# Exploring a minibinder for DNA primase

The target is DNA primase from unclassified Candidatus Hydrogenedentes, possibly a single domain of it.

Target sequence: MIAPKKRRPNGRHQNRLTSNSLPQRVLNVKTSLPAILFYVEELPGMVLRRESGWHDGGLCPFHDDQHAGSFKINLDTGAFRCFSCGAAGGDIIAFYRLRYCTDFMTALSDLEGRAGIWR

Starting binder sequence: QKTIRYEFEGITLNQLKDFLMKSFDVEDILEFKNLIALPIKDKKGKKYAVYLAKMKEDGKIIVLIIEKQ

This is the structural model for those sequences.
């Protein structure tokens, strides 16, 4: 019998005295939301064929892409690159910023919520 | 697109897989060393993409449930 630990919907406690630095917040997001899980959610047309390394990302979300093959993502680091339109970044935060046109702090906060990190 | 996330401690990837395959109608699965993908249908025919991922740091299992069309 296994009790699941859900993504928290309410009852959040945020200790304003916590010492989580910005670099630590970034690390926490990346460890709690692995790139592979982020990309299976963000790229619904991606056909998963391996669990690590560089991988086809399906259709590029950054231009009107009609044929897969030019958009690549790294399942370990979250890096991405489109060889057609030139969109690129080094991690899932960079992907989120470009995909949703947000600043760094907004992207970080949104990804913390997605990862189940309560502040 | 609706996504639900769970975390489990004290269970293996295979134990969670076996529980899901016993509990639901699961046809084609994709298995890797640290991740299992399971397409699941509920009683109403609604499709879900379920991912079980073993975390490298602490061995916890993340379950990600993505609702399909």
């Amino acid at each position: 019998m296994i009790a699941p630990k859900k993504r928290r919907p309410n009852g959040r406690h945020q200790n304003r005295l916590t010492s989580n630095s910005l670099p630590q917040r970034v690390l926490n997001v990346k460890t709690s939301l692995p790139a592979i899980l982020f990309y299976v959610e963000e790229l619904p047309g991606m056909v998963l064929r391996r669990e690590s390394g560089w991988h086809d990302g399906g259709l590029c979300p950054f231009h009107d892409d009609q044929h897969a093959g030019s958009f690549k993502i790294n399942l370990d680091t979250g890096a991405f690159r489109c060889f057609s339109c030139g969109a690129a970044g080094g991690d899932i935060i960079a992907f989120y910023r470009l995909r949703y046109c947000t600043d760094f702090m907004t992207a970080l906060s949104d990804l913390e919520g997605r990862a189940g990190i309560w502040r | 697109q609706k996504t639900i996330r769970y975390e489990f401690e004290g269970i293996t990837l295979n134990q969670l897989k076996d529980f899901l395959m016993k509990s639901f109608d699961v046809e084609d699965i994709l298995e890797f060393k640290n991740l299992i993908a399971l397409p699941i249908k509920d009683k109403k025919g609604k499709k879900y993409a379920v991912y079980l991922a073993k975390m490298k740091e602490d061995g916890k299992i993340i379950v990600l449930i993505i609702e399909k069309q």

All structures and effects of substitutions described here are computed predictions, not measurements.

## 1. T3K and Y51L

Is predicted binding stronger or weaker with T3K and Y51L in the binder?

Result: Much weaker. Binder Thr3 originally hydrogen-bonds to target Glu41, while binder Tyr51 rests against target Val40. The variant cannot be placed reliably, and neither substitution can be singled out. The starting sequence remains the working design.

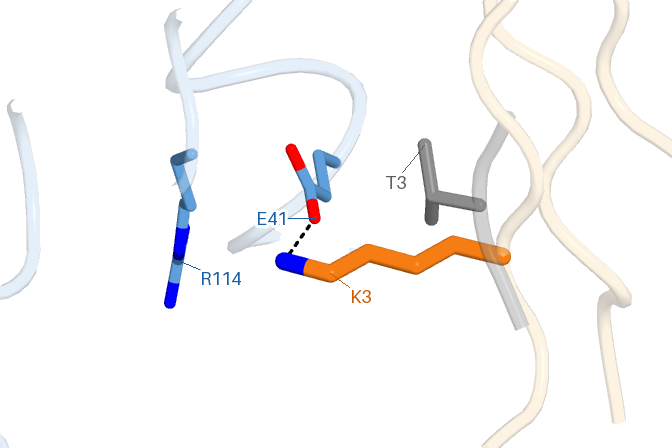
T3K near target Glu41 and Arg114, with the old side chain gray, the new one orange and target residues blue. The close-ups each come from a single predicted structure, whose polar contacts are dashed; the text goes by what most predictions agree on, which may be fewer bonds.

## 2. T3A and E7P

Is modelled binding lower or higher after T3A and E7P?

Result: Lower. Binder Ala3 touches target Glu41 without threonine's hydrogen bond. Binder Pro7, lacking an amide hydrogen, loses the backbone bond to target Lys5. These losses may outweigh a new salt bridge from binder Arg5 to target Glu41.

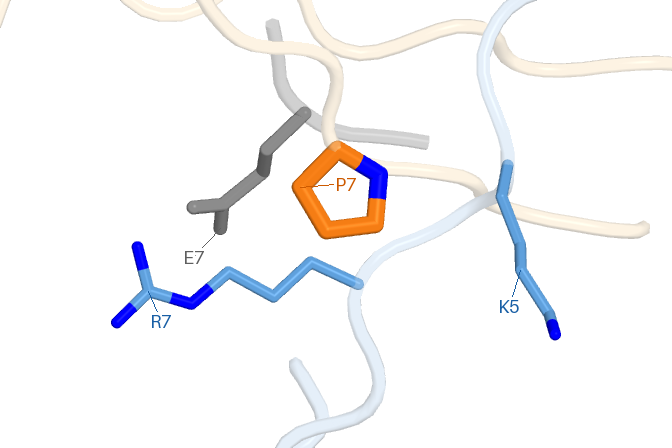
E7P near target Lys5 and Arg7.

## 3. T3D and N34R

Where does the T3D, N34R variant rank against the working design in predicted binding?

Result: Far below it. No dependable complex emerges. Binder Asp3 may repel target Glu41, threonine's former partner, but the change at binder Asn34, whose backbone bonds to target Glu51, could also contribute.

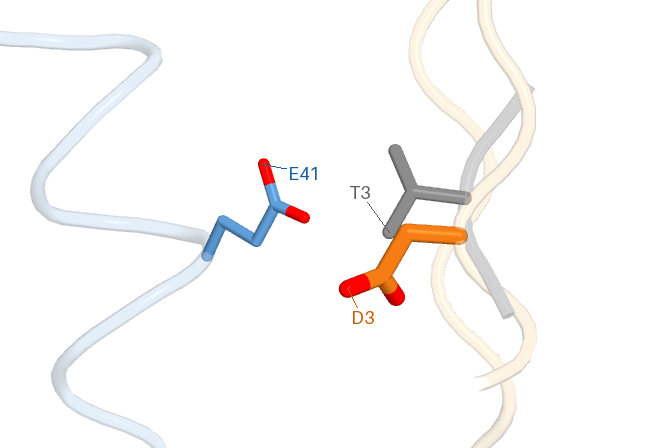
T3D beside target Glu41.

## 4. L30Q

If you try L30Q, what would you anticipate for binding?

Result: A predicted improvement. Binder Leu30 lies in a loop against target Leu48, whereas glutamine hydrogen-bonds to that residue's backbone. Its amide probably suits an accessible backbone group that leucine cannot satisfy. L30Q joins the working design.

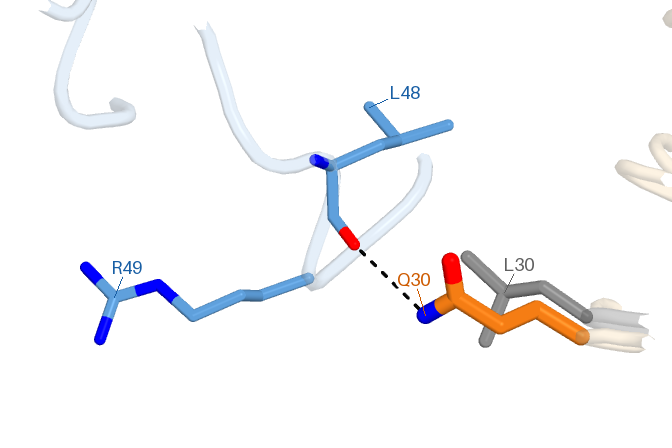
L30Q near target Leu48 and Arg49.

## 5. I11M and F32K

Which word fits modelled binding with I11M and F32K: stronger or weaker?

Result: Far weaker. The variant has no reliable placement. Binder Ile11 has no steady target contact, but binder Phe32 lies across target Leu48, Arg49, Arg50 and Glu51. Losing that broad aromatic surface is the likelier cause.

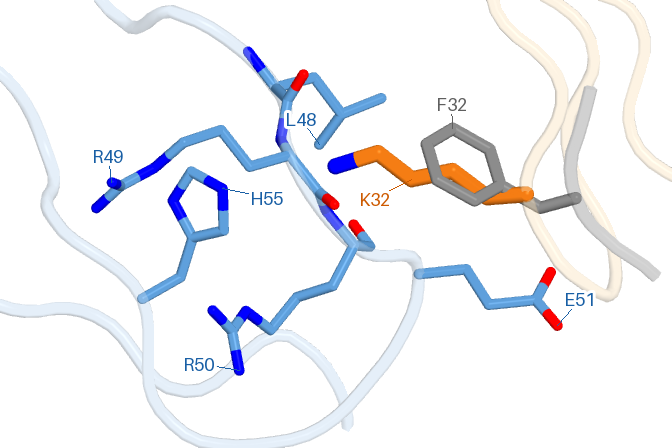
F32K overlaid on the earlier pose, with target Leu48 through Glu51.

## 6. F19M and Y51F

Do F19M and Y51F leave predicted binding lower or higher?

Result: Much lower. The complex becomes uncertain. Binder Tyr51, which meets target Val40, loses its hydroxyl, while binder Phe19, in the helix, has no lasting target contact and may support the fold. Either change could be responsible.

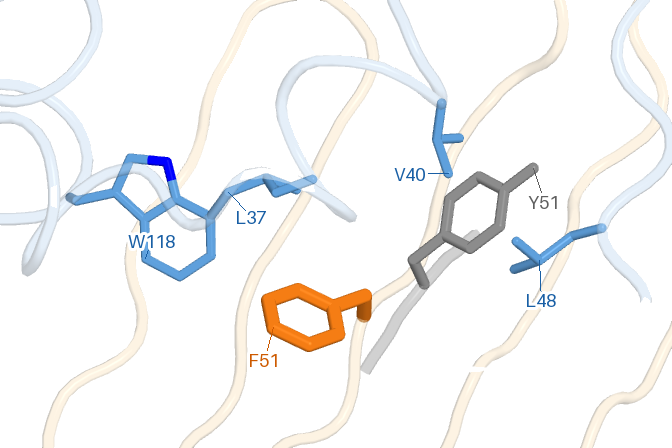
Y51F among target Leu37, Val40, Leu48 and Trp118.

## 7. K46R and V63A

How does the K46R, V63A variant compare with the working design in computed binding?

Result: It ranks higher. Neither strand position steadily contacts the target before or after, and binder Ile66 loses its contact with target Val40, so the contacts do not explain the gain. Both substitutions carry forward.

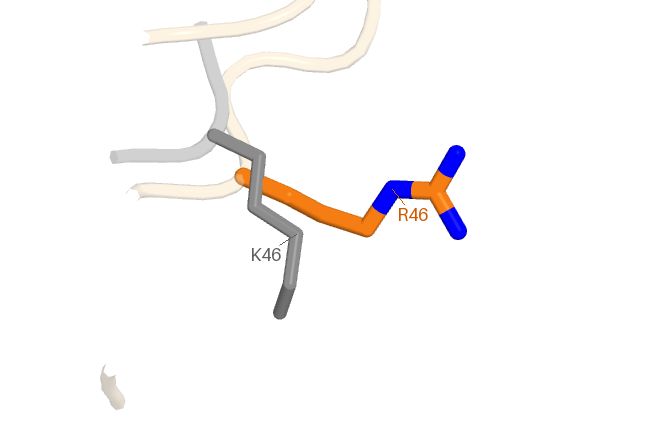
K46R, with no target residue close enough to draw.

## 8. A53Y

What would you expect A53Y to do to binding?

Result: A predicted decline. Binder Ala53, in the third strand, touches only target Leu37; tyrosine also reaches target Pro34 and Ile36. However, binder Lys33 loses its backbone hydrogen bond to target Glu51, which may offset the added packing.

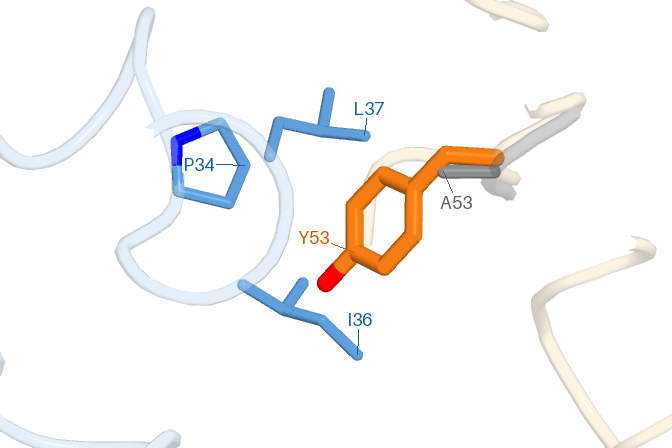
A53Y beside target Pro34, Ile36 and Leu37.

## 9. A49P and A63V

Is computed binding stronger or weaker with A49P and A63V?

Result: Much weaker. Neither position has a steady target contact in either design. Proline may disrupt the backbone hydrogen bonding of the binder's third strand, although restoring binder Val63 could also carry a cost.

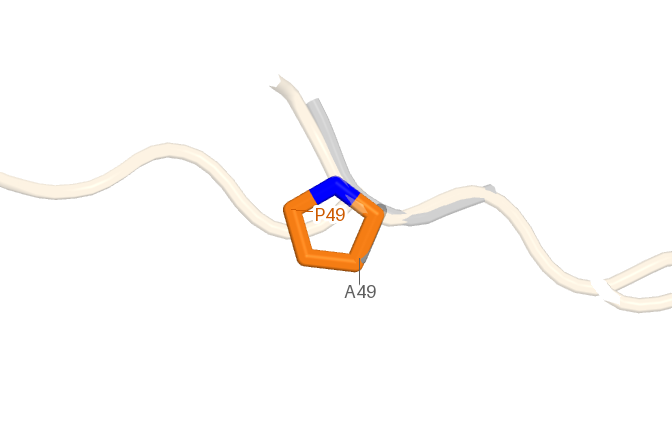
A49P, with the old binder overlaid on the new pose and no target residue nearby.

## 10. E7Q and A53Y

Is predicted binding lower or higher when E7Q accompanies A53Y?

Result: Higher. Binder Tyr53 again extends alanine's contact with target Leu37 to Pro34 and Ile36, and this time binder Lys33 keeps its backbone bond. Since A53Y alone fares worse, E7Q makes the difference here, though contacts do not show how: binder position 7 now has no steady partner with either side chain. Both substitutions enter the working design.

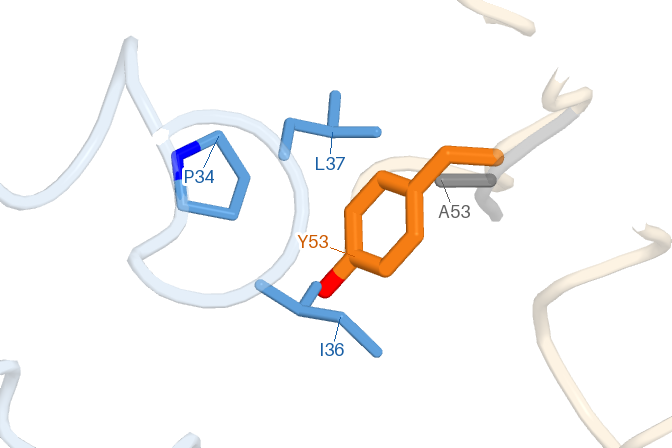
A53Y with target Pro34, Ile36 and Leu37.

## 11. Y53W and E57R

Where do Y53W and E57R place modelled binding relative to the working design?

Result: Below it. Binder Trp53 meets the same target residues as tyrosine, while binder Arg57 only grazes target Thr31, where glutamate rested. Binder Met55 also loses target Ser32 and Pro34. These losses may outweigh new contacts elsewhere.

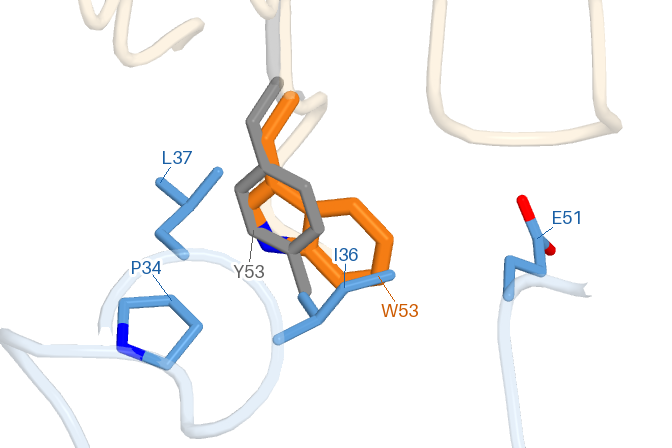
Y53W near target Pro34, Ile36, Leu37 and Glu51.

## 12. K33M and I66V

If you try K33M with I66V, what happens to predicted binding?

Result: A large decline. Binder Met33 touches target Glu51 without lysine's backbone bond. Binder Val66 keeps isoleucine's contact with target Glu41, but the binder shifts and its Thr3 loses that same partner. The rearranged hydrogen bonding may explain the drop.

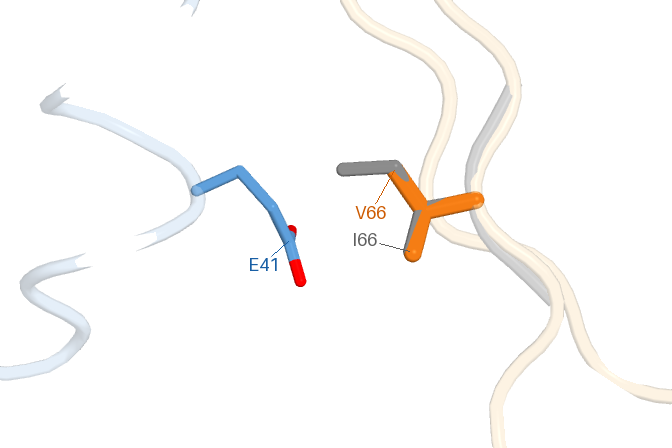
I66V beside target Glu41, with the old binder overlaid on the new pose.

## 13. M55Q

Stronger or weaker: which describes predicted binding with M55Q?

Result: Far weaker. Binder Met55 lies against target Ser32 and Pro34. Glutamine instead hydrogen-bonds to the backbone of target Thr31, and the binder moves. The new bond apparently cannot replace methionine's nonpolar fit against the proline ring.

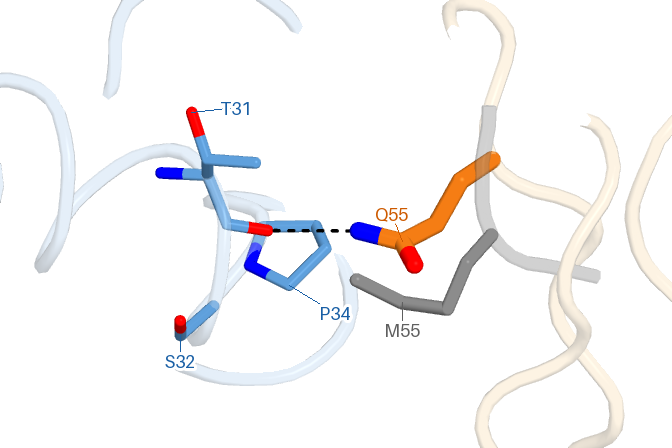
M55Q near target Thr31, Ser32 and Pro34.

## 14. F32R and K33N

Is modelled binding lower or higher after F32R and K33N?

Result: Much lower. No trustworthy arrangement emerges. Binder Lys33 bonds to target Glu51 through its backbone, while binder Phe32 covers target Leu48 through Glu51. As in variant 5, replacing the ring with a positive side chain is a plausible cause, but is not tested alone.

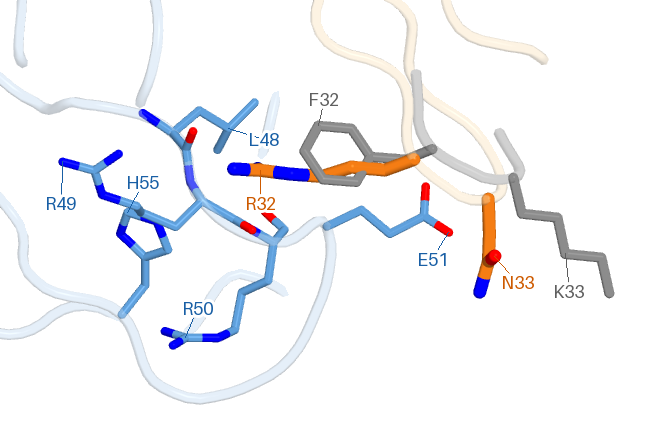
F32R and K33N overlaid on the earlier pose, with target Leu48 through Glu51.

## 15. I11V and N14E

How does the I11V, N14E variant rank against the working design in predicted binding?

Result: About level. These binder positions, in a loop and the helix respectively, make no steady target contacts before or after, which may explain the tolerance. Neither substitution is kept.

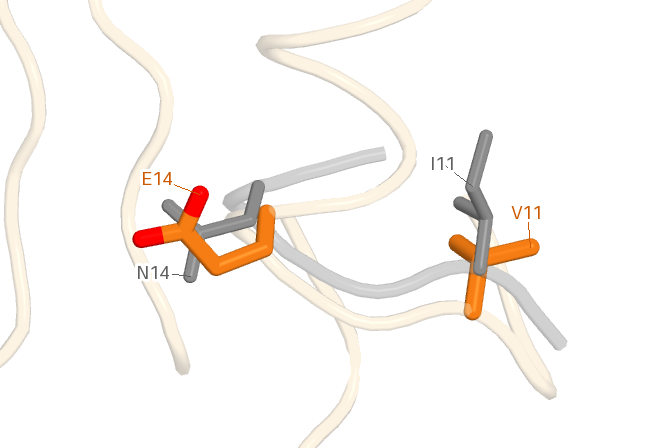
I11V and N14E, with no target residue close enough to draw.

## 16. N34K and I65V

What would you anticipate for binding with N34K and I65V?

Result: Essentially no predicted change. Binder Lys34 preserves asparagine's hydrogen bond to target Glu51, probably because it uses the backbone. Binder position 65 has no lasting target contact either way. The working design stands.

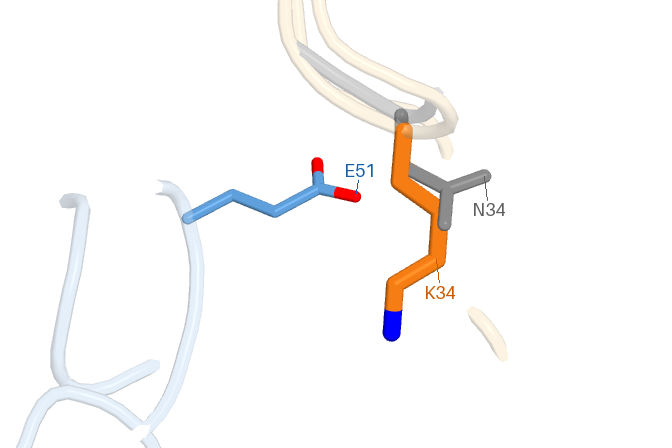
N34K beside target Glu51.

## 17. T3S

Is computed binding stronger or weaker with T3S?

Result: Neither; about equal. Binder Ser3 keeps the hydrogen bond to target Glu41 but loses threonine's packing, while binder Leu64 gains contact with that glutamate. The hydroxyl seems to matter more than the methyl group. Threonine stays.

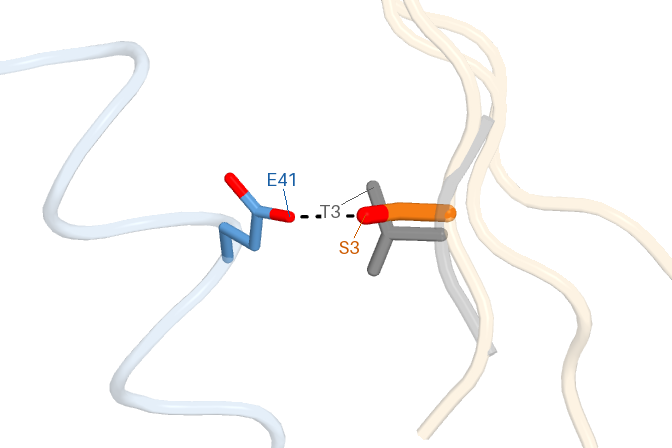
T3S beside target Glu41.

## 18. L64Q and K68R

Is predicted binding lower or higher after L64Q and K68R?

Result: Much lower. Binder Gln64 keeps leucine's contact with target Leu37 and bonds to its backbone. Binder Arg68 rests on target Pro44, which lysine only brushes, and bonds to the backbone of target Val40. Binder Arg5 leaves target Arg114. Burying a polar amide may cost more than the new hydrogen bonds repay, though neither substitution is isolated.

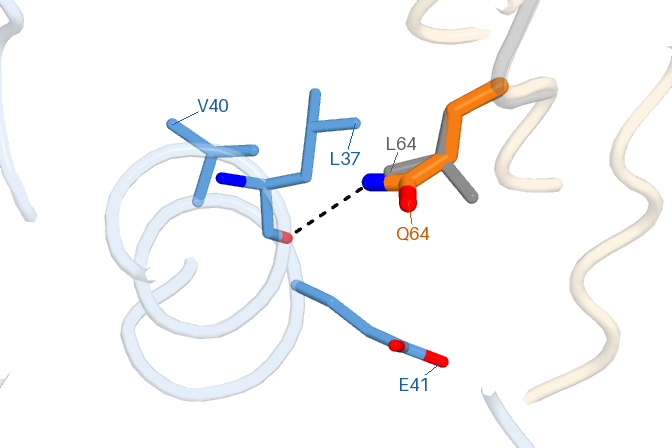
L64Q near target Leu37, Val40 and Glu41, with the old binder overlaid on the new pose.

## What the predictions favor

The best design is variant 10, carrying E7Q, L30Q, K46R, A53Y and V63A. Its predicted binding is far better than the starting design's, and its interface is modelled with confidence.

Final binder sequence: QKTIRYQFEGITLNQLKDFLMKSFDVEDIQEFKNLIALPIKDKKGRKYAVYLYKMKEDGKIIALIIEKQ

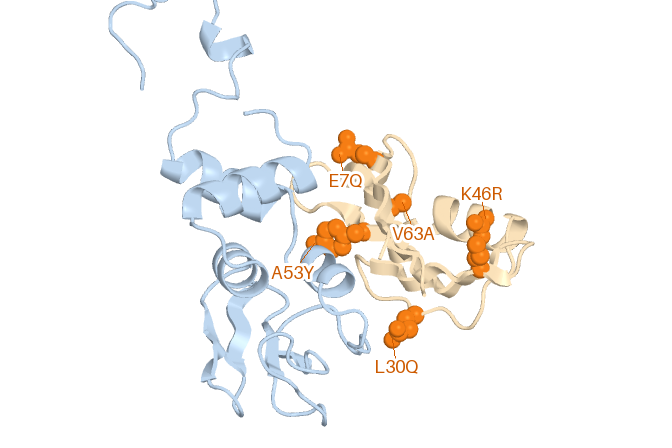
The final complex, with the target pale blue, the binder pale orange and side chains that differ from the start as orange spheres.

The predictions favor a largely nonpolar sheet face against target Pro34, Ile36, Leu37 and Val40, supplied by binder Leu35, Tyr51, Tyr53, Met55, Ile62 and Leu64. In these variants, binder Tyr53 is favored only alongside Gln7.

Along the target's Leu48 to Glu51 loop, they favor a hydrogen-bonding amide at binder position 30, probably an aromatic ring at 32, and backbone bonds from 33 and 34. Target Glu41 appears best served by a small hydroxyl side chain at binder position 3, accompanied by a salt bridge from binder Arg5.

They argue against glutamine at binder position 55. Paired substitutions also suggest avoiding charge at binder position 3, positive charge at 32, proline in the strands, glutamine at 64 and loss of the Tyr51 hydroxyl. A new hydrogen bond appears useful at the target's loop, but a poor replacement for a nonpolar side chain on the binder's sheet.